# Reshaping a minibinder for rice expansin-like B1

A histidine on a loop of rice expansin-like B1 (Oryza sativa subsp. japonica) marks the site where a 79-residue minibinder meets this target. All structures and binding outcomes here are computed predictions, not measurements.

Target: DANFTVSRAAYYPNSDIKGTENGACEYGAFGATLNNGDVSASASLYRDGVGCGACYQVRCTNPYYCSPNGVTIVITDSGASDGTDFILSQHAFTRMAQSTDAGTALLTLGVVGIEYRRVSCTYPNKNIVFKITESSNFPNYLEFEIWYQQGNQDIIAVQLCETVNLTCQLLSRTHGAVWAAVSPPSGPLSIRMLFSSGAPRGGDTWLVPTNIVPQNWTAGATYDSGVQVQLQ

Starting binder: VDLDDAKYLKNKKIRHLFKTLLFFLNKLRRGEFSLEKFEIVFNILKAQILELIKSASPEDKKLALALIKEFERIIKKFQ

Predicted complex (target, then binder):
């Protein structure tokens, strides 16, 4: 089809979630089970962590084994084998096949030709969640990830705001899907996210949570943002 | 020791903490982050690293301690 990019895909050596929980996006165990385990590494699509959480439709092109629908995967890791844009979980790799038997056959090929395109992630009945990482240290080191981002836009900026005085600071991605603030404001916080429109001079969109992160936030906790990206 | 040698740490948690420190050090070097804030995050993450190496392999412990010393050396030389 017109919007697909031609490439190749390999798969992780284990038949389950092992290895996928150690992805460069730093999602940990969440990344291994995200999207029903249909996850992938990509060196080219990782983009220094910007690609973390992005969804792609990936379909193999072998006429004997492959389904035209392929599989939708989420980027959770960086990495490549020779000449590939994807290292799929085995679960995702076999789901590109038209049948269970074809999936088994597909694995024996190792690396296969594929086509891929960026698609919207969908997380029905889920809001965006802020995961405060275990590396955080209240009150002077706040480190978090943004989970369950719907849609097909990149998060290009994150702003941490104290909600009483509206004091804001712009954060940078430290690595993977991780954002951090040193000496964050005391008080309830708002984590605001800027989404790329994809256009050179487009209207990038701020998404502002309806829920706050409490003033006494806890390392390891999750906080529901109250909001989600609207699908088209 | 080279700070990029952190990539050879086997323990993922320790490696993550050094990766975070390197990120903030690079901001400090670019003038985008104060030495005061860098010392805050360094002391917090150093304490976490020191706790983690109590149960780490001898190789990780040796490398982590060398990396900490290198960060401390850099802090001393910084204006």
């Amino acid at each position: 089809d017109a919007n697909f990019t031609v490439s190749r895909a390999a798969y992780y050596p284990n038949s389950d979630i092992k290895g996928t929980e150690n992805g460069a996006c730093e999602y940990g165990a969440f990344g291994a089970t995200l999207n029903n385990g249909d996850v992938s590494a990509s060196a080219s699509l990782y983009r220094d962590g910007v690609g973390c959480g992005a969804c792609y439709q990936v379909r193999c092109t072998n006429p004997y084994y492959c389904s035209p629908n392929g599989v939708t995967i989420v980027i959770t890791d960086s990495g490549a084998s020779d000449g590939t844009d994807f290292i799929l979980s085995q679960h995702a790799f076999t789901r590109m096949a038209q049948s269970t038997d074809a999936g088994t056959a597909l694995l024996t090929l190792g690396v296969v030709g594929i086509e891929y395109r960026r698609v919207s992630c969908t997380y029905p009945n889920k809001n965006i969640v802020f995961k405060i990482t275990e590396s955080s240290n209240f009150p002077n080191y706040l480190e978090f990830e943004i989970w369950y981002q719907q849609g097909n836009q990149d998060i290009i900026a994150v702003q941490l705001c104290e909600t009483v005085n509206l004091t804001c600071q712009l954060l940078s991605r430290t690595h993977g899907a991780v954002w951090a603030a040193v000496s964050p404001p005391s008080g309830p916080l708002s984590i605001r996210m800027l989404f790329s429109s994809g256009a050179p001079r487009g209207g990038d969109t701020w998404l502002v949570p309806t829920n706050i992160v409490p003033q006494n936030w806890t390392a390891g906790a999750t906080y529901d943002s109250g909001v989600q990206v609207q699908l088209q | 020791v080279d700070l990029d040698d952190a990539k050879y740490l086997k323990n993922k948690k320790i490696r993550h903490l050094f990766k975070t420190l390197l990120f903030f050090l690079n901001k400090l070097r670019r003038g985008e982050f104060s030495l005061e804030k860098f010392e805050i995050v360094f002391n917090i993450l150093k304490a976490q690293i020191l706790e983690l190496i109590k149960s780490a392999s001898p190789e990780d412990k040796k490398l982590a301690l060398a990396l900490i010393k290198e960060f401390e050396r850099i802090i001393k030389k910084f204006q």

That histidine is the target's His175, and the binder's second helix surrounds it with His16, Lys19 and Thr20. Further along this helix, Phe23 rests on the target's Ser172, Arg173 and Thr174, while Phe24 covers its strand residues Tyr141, Ala180 and Val182. The binder's third helix lies against the same strands and nearby loops.

Each variant is made from the running best, initially the starting binder, and compared with it. All swaps are in the binder.

## K19R and F23H

Should the binder carry K19R and F23H, its predicted affinity holds about steady. Arg19 keeps the lysine's contact with target His175 and adds a salt bridge to Glu26. His23 hydrogen-bonds to target Ser172 and still touches Thr174, but leaves Arg173. New polar contacts may be offsetting lost packing, and neither swap is kept.

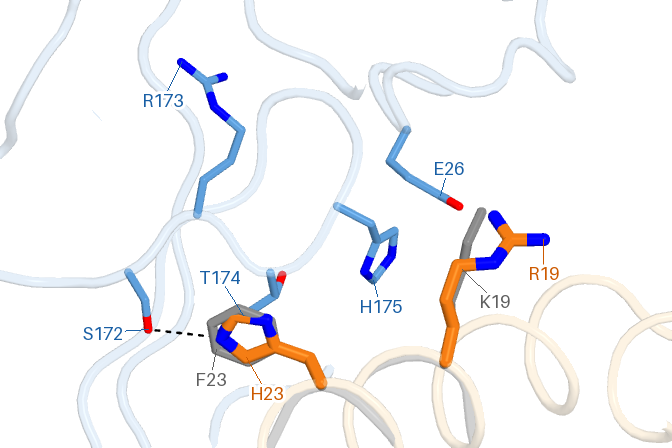
F23H and K19R beside target Glu26 and Ser172 to His175, with old side chains gray, new ones orange and target residues blue. Here and below, any dashes link polar atoms that lie close in one sampled model; some don't hold up in repeat predictions, and the text doesn't count them.

## H16Q and F33I

With H16Q and F33I, the computed affinity falls sharply. Beforehand, His16 hydrogen-bonds to target Glu143 and His175, and Phe33, in a binder loop, leans on target Val182. The variant cannot be placed reliably on the target, so its contacts cannot show which swap matters.

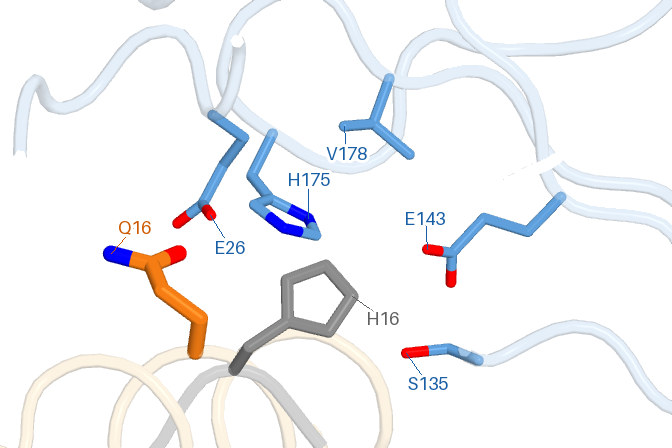
H16Q among target Glu26, Glu143 and His175.

## L17Y and K37V

With L17Y and K37V, the binder is predicted to bind far less tightly. Leu17 on helix 2 only grazes target Ser135, while Lys37 on helix 3 lies against target Val182. Tyrosine adds bulk and valine shortens the reach, but no dependable complex emerges to test either explanation.

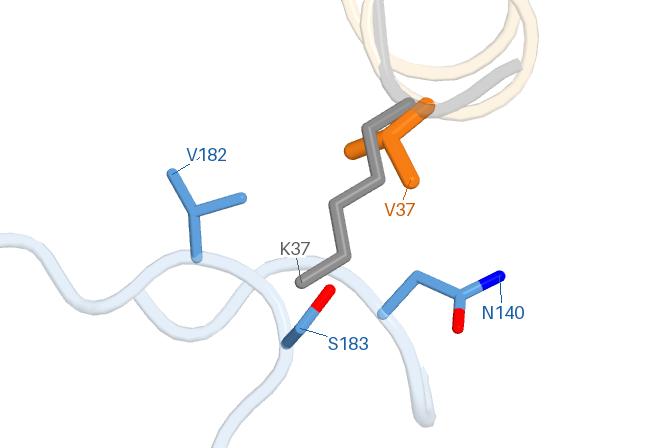
K37V near target Asn140, Val182 and Ser183, with the old binder overlaid on the new pose.

## K19R and L45F

For K19R with L45F, the prediction is slightly improved binding. Both positions keep their target partners: His175 for Arg19, and Tyr141 for Phe45 on helix 3. An aromatic ring may suit that tyrosine better than leucine does, though neither swap is tested alone. The binder's Val41, Ile44 and Gln48 lose some packing, yet this variant becomes the running best.

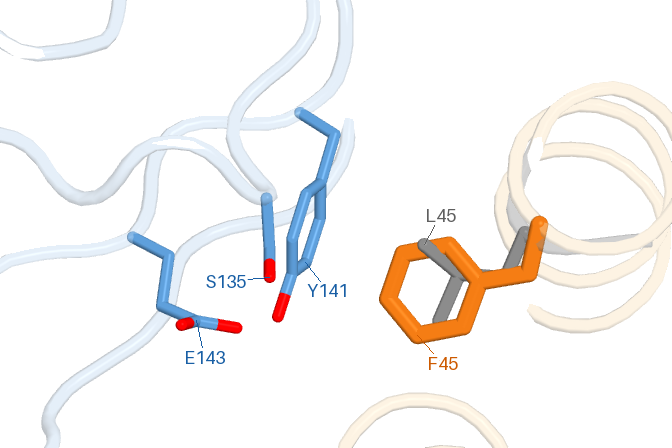
L45F beside target Ser135, Tyr141 and Glu143.

## H16Y and T20V

Introduced together, H16Y and T20V are roughly neutral for predicted binding. Tyr16 preserves the hydrogen bond to target Glu143 and spreads its ring over Glu26, Glu143 and His175. Val20 lacks the hydroxyl through which threonine bonds to target His175. A neutral pair can hide opposing effects, so this says little about either swap, and the running best stands.

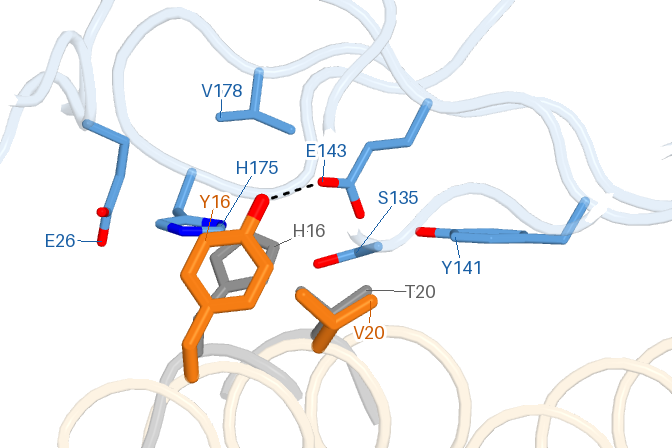
H16Y and T20V near target Glu26, Tyr141, Glu143 and His175.

## R19Q

Should the binder carry R19Q, its affinity is expected to fall. Gln19 still touches target His175, and the binder's Lys12 gains a hydrogen bond to the backbone of target Glu21. Losing a positive charge near the target's Glu26 may matter in this setting, but the contacts themselves do not explain the drop.

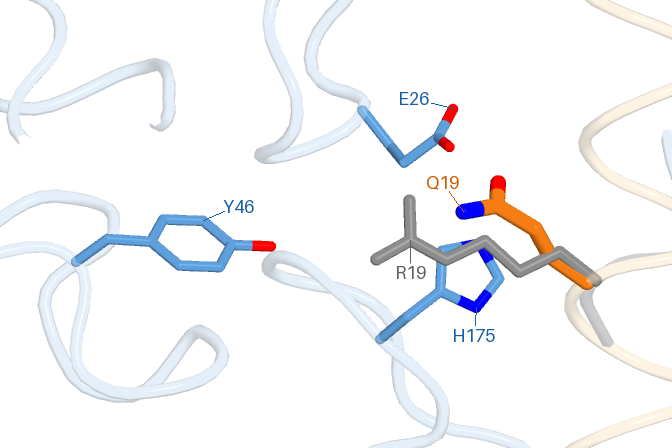
R19Q with target Glu26, Tyr46 and His175.

## R19Y and I44L

With R19Y and I44L, modelled affinity drops steeply. In the running best, Arg19 meets target His175, and Ile44 on helix 3 fits against the target's loop residues Asn137 and Asn140. One swap removes a charge and the other moves a side-chain branch. The resulting pose is too uncertain to assign blame.

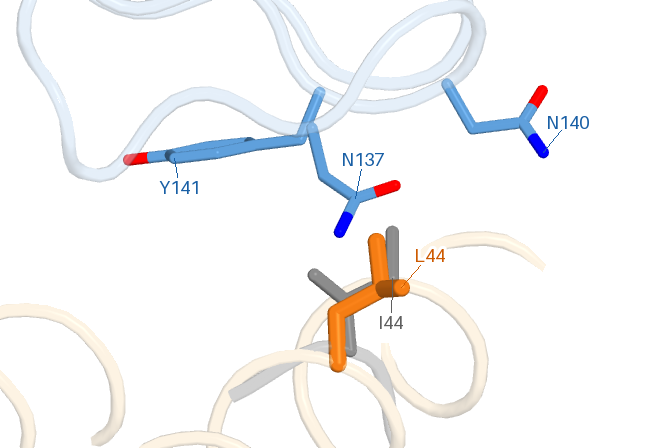
I44L beside target Asn137, Asn140 and Tyr141.

## T20L

With T20L, the binder is predicted to hold the target less tightly. Leu20 trades threonine's hydrogen bond to target His175 for packing against Thr174. Some contacts form elsewhere, but His16 loses its bond to target Glu143 and Phe23 leaves target Arg173. Leucine's shape plausibly unsettles these neighbours.

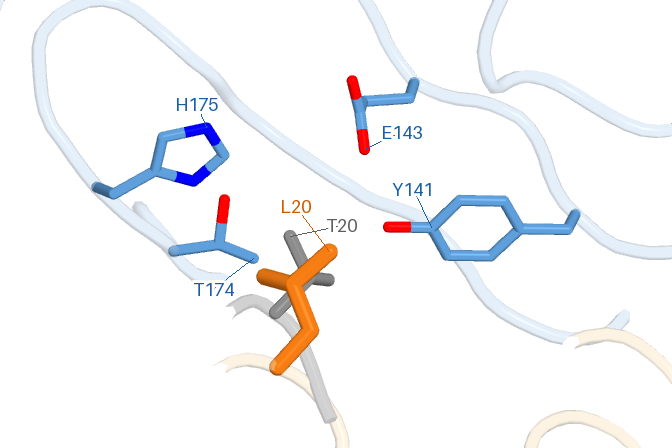
T20L among target Tyr141, Glu143, Thr174 and His175.

## T20V

For T20V alone, the computed verdict is improved binding. Val20 gives up the hydrogen bond and only brushes target Tyr141, Glu143 and His175. Elsewhere, Val41 regains target Val182 while Phe24 leaves target Tyr141. These contacts offer no clear cause, though valine keeps threonine's branched shape and may avoid the cost of partly burying a hydroxyl.

T20V is carried forward. Its benefit here suggests that Tyr16 cancels the gain in the earlier pairing.

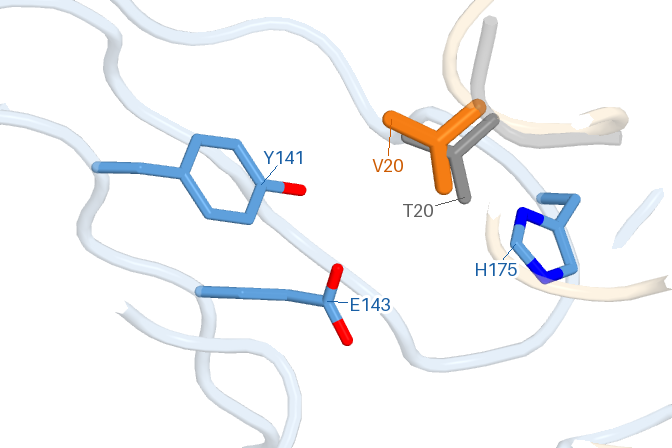
T20V near target Tyr141, Glu143 and His175.

## F23D and K37V

Introduced into this binder, F23D and K37V are a major setback for predicted binding. Aspartate puts a small, charged group where a ring covers target Ser172 to Thr174, and valine replaces the lysine lying on target Val182. No trustworthy pose results. Both variants containing K37V fare badly, but each includes a second swap.

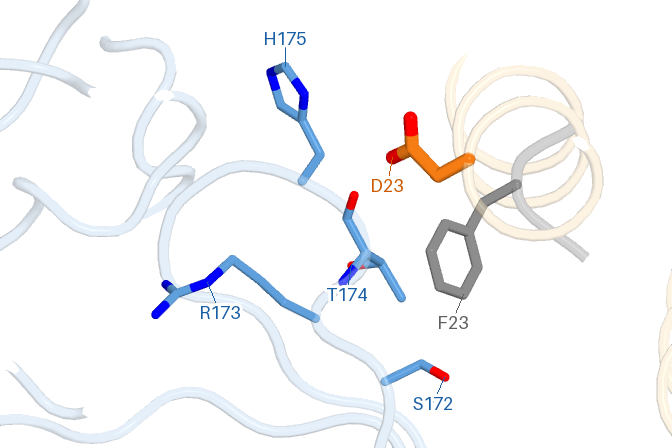
F23D beside target Ser172, Arg173, Thr174 and His175.

## H16K and R19N

Should the binder carry H16K and R19N, its computed affinity falls a long way. Lys16 forms a salt bridge with target Glu143 and a hydrogen bond to Ser135, but lacks histidine's hydrogen bond to His175. The shorter Asn19 has no lasting target contact. A looser hold around His175 may outweigh the new salt bridge.

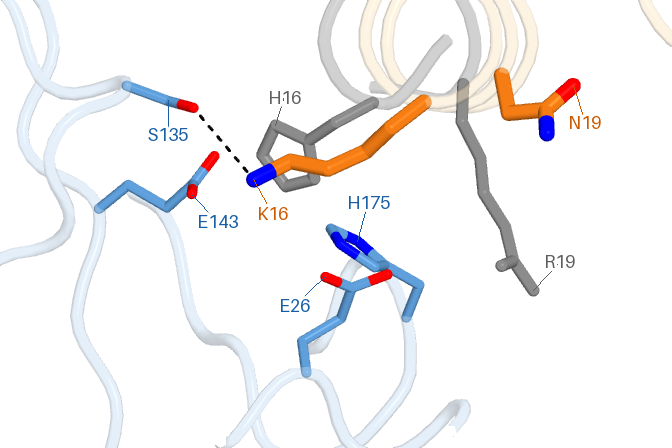
H16K and R19N with target Glu26, Ser135, Glu143 and His175.

## H16R and F33L

With H16R and F33L, predicted affinity stays about where it is. Arg16 gives up the bond to target His175, but forms salt bridges with Glu26 and Glu143 and a hydrogen bond to Ser135. Leu33 loses phenylalanine's contact with target Val182. Arginine seems to suit the acidic patch, although the pair brings no net gain and is set aside.

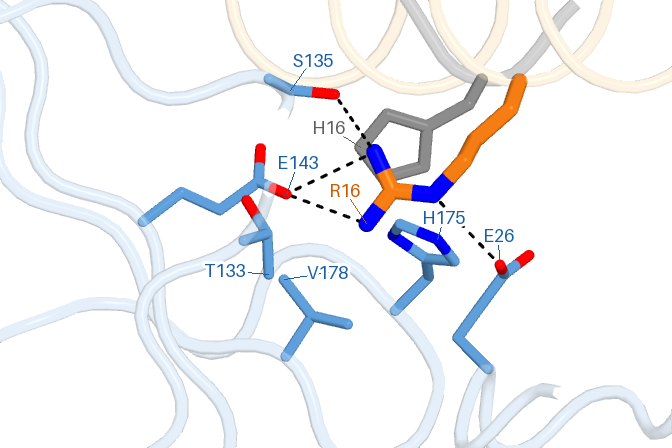
H16R among target Glu26, Ser135, Glu143 and His175.

## K12T and F23N

With K12T and F23N, the modelled binder binds much less tightly. On helix 2, Lys12 hydrogen-bonds to target Asn22, which Thr12 hardly reaches. Asn23 touches target Thr174 and bonds to its backbone, but no longer covers Ser172 and Arg173. Either smaller side chain could account for the loss.

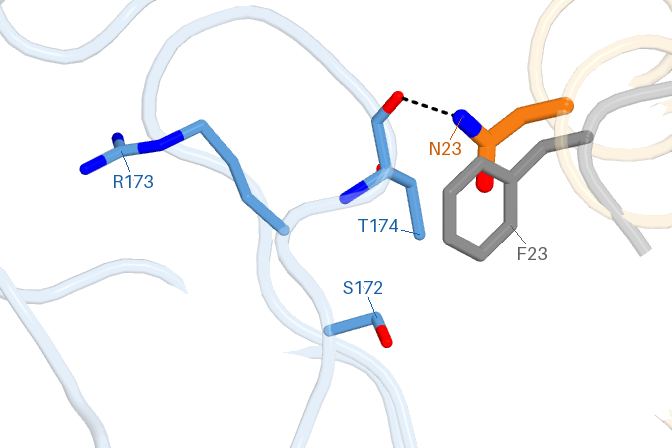
F23N against target Ser172, Arg173 and Thr174.

## H16Y and K37R

For H16Y with K37R, the prediction is greatly weakened binding. Tyr16 again bonds to target Glu143, without histidine's hydrogen bond to His175. Arg37 only skims target Val182, where lysine packs. The earlier comparison already suggests a cost for tyrosine, and arginine may add to it.

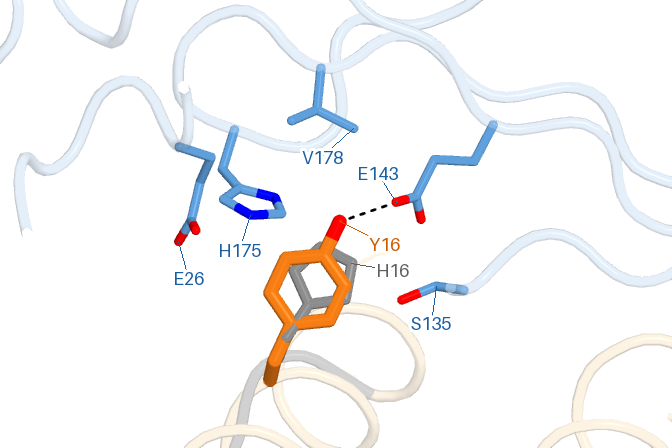
H16Y near target Glu26, Glu143 and His175.

## K12H and H16R

Introduced together, K12H and H16R make little difference to computed binding. His12 rests on target Asn22 and hydrogen-bonds to Glu26, while Arg16 again pairs with target Glu26 and Glu143. Meanwhile, the binder's Phe24 shifts partners, and Val41 and Ile44 lose some packing. These changes may balance out, and the variant is not kept.

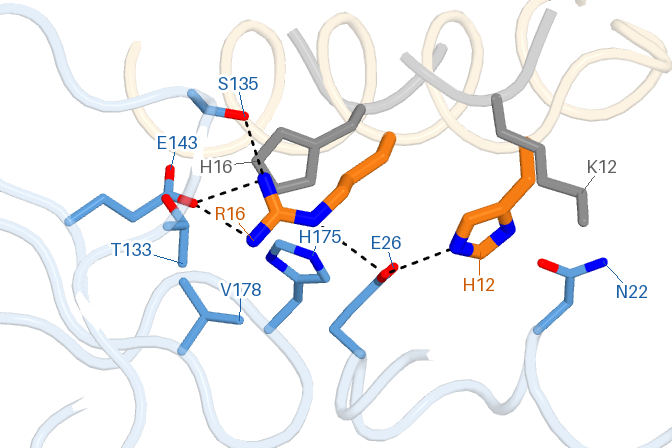
H16R and K12H with target Asn22, Glu26, Glu143 and His175.

## K12H and P58E

Should the binder carry K12H and P58E, its affinity is predicted to rise slightly. His12 retains lysine's hydrogen bond to target Asn22 and also packs against it. Position 58, on helix 4, has no stable target contact as either proline or glutamate. The gain could reflect the added packing or glutamate's effect on the binder's helix or charge. Both swaps join the running best.

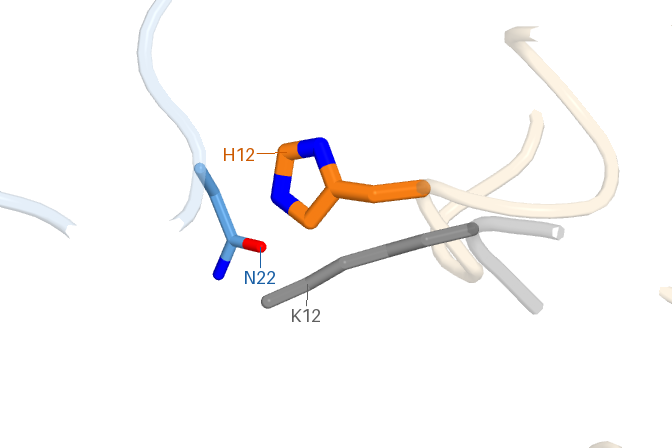
K12H beside target Asn22.

## R19T and V20I

With R19T and V20I, modelled affinity is essentially unchanged. Thr19 maintains contact with target His175, and Ile20 packs against that ring, which valine only brushes. The binder's His12 and His16 gain hydrogen bonds to target Glu26. These additions may make up for arginine, so a positive charge at position 19 does not seem essential. Neither swap is kept.

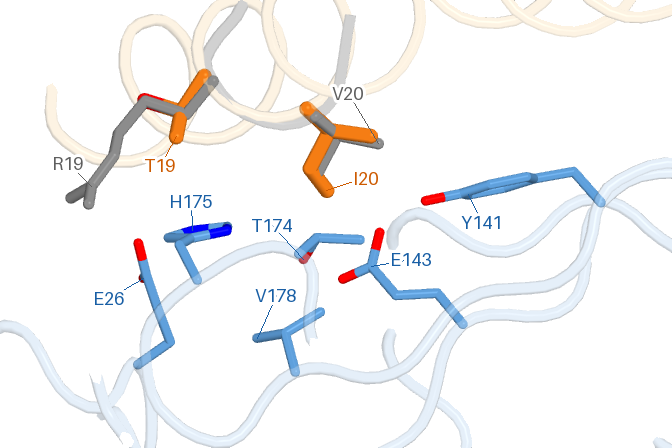
V20I and R19T near target Glu26, Thr174 and His175.

## K37Q

With K37Q, the binder is expected to bind about as tightly as before. Gln37 makes only glancing contact with target Val182, while His12 gains a bond to target Glu26 and Phe24 returns to target Tyr141. Lysine's charge and packing therefore seem dispensable here. The running best stays.

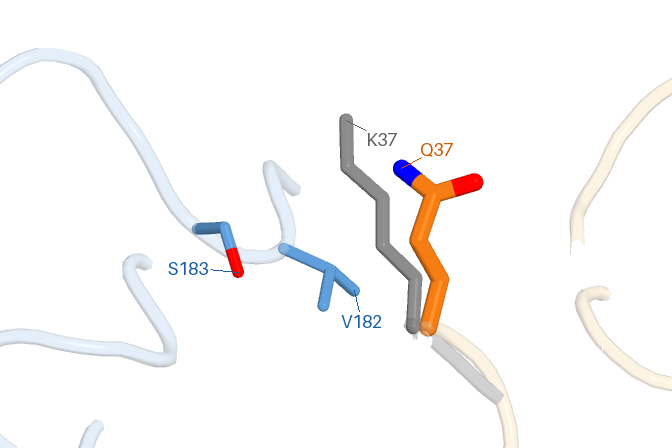
K37Q beside target Val182 and Ser183.

## The resulting binder

The best design overall carries K12H, K19R, T20V, L45F and P58E. Its predicted binding is far better than the starting binder's, and its interface is modelled with confidence.

Final binder: VDLDDAKYLKNHKIRHLFRVLLFFLNKLRRGEFSLEKFEIVFNIFKAQILELIKSASEEDKKLALALIKEFERIIKKFQ

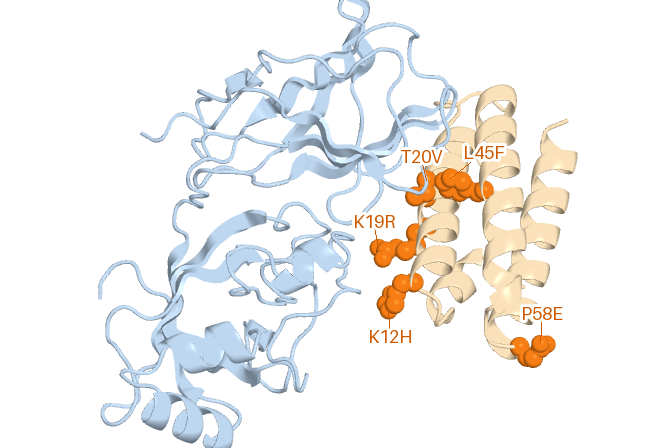
The whole final complex, with the target pale blue, the binder pale orange and side chains that differ from the start as orange spheres.

## What this target wants

The predictions favor a helix built around the target's His175. At binder position 16, histidine hydrogen-bonds to both that residue and target Glu143. Arginine is tolerated there in the pairs tried, whereas tyrosine appears costly. Position 19 is well served by arginine against His175; threonine is acceptable alongside Ile20, but glutamine does worse. Position 20 favors a nonpolar side chain branched near the backbone, with valine outperforming threonine and leucine falling short. Histidine at position 12 suits target Asn22.

Elsewhere, the favored design relies mostly on aromatic and hydrophobic packing. Phe23 covers target Ser172 to Thr174, Phe45 meets target Tyr141, and Phe24, Phe33, Ile40 and Val41 gather around target Val182. Ile44 rests on target Asn137, and Gln48 bonds to the backbone of target Ser135. Position 37 accepts lysine or glutamine.

The predictions disfavor variants with aspartate or asparagine at binder position 23, valine or arginine at 37, glutamine or lysine at 16, and asparagine or tyrosine at 19, though all these warnings come from paired swaps. An added salt bridge or hydrogen bond is no guarantee of better predicted binding, so weigh each against the contacts it replaces.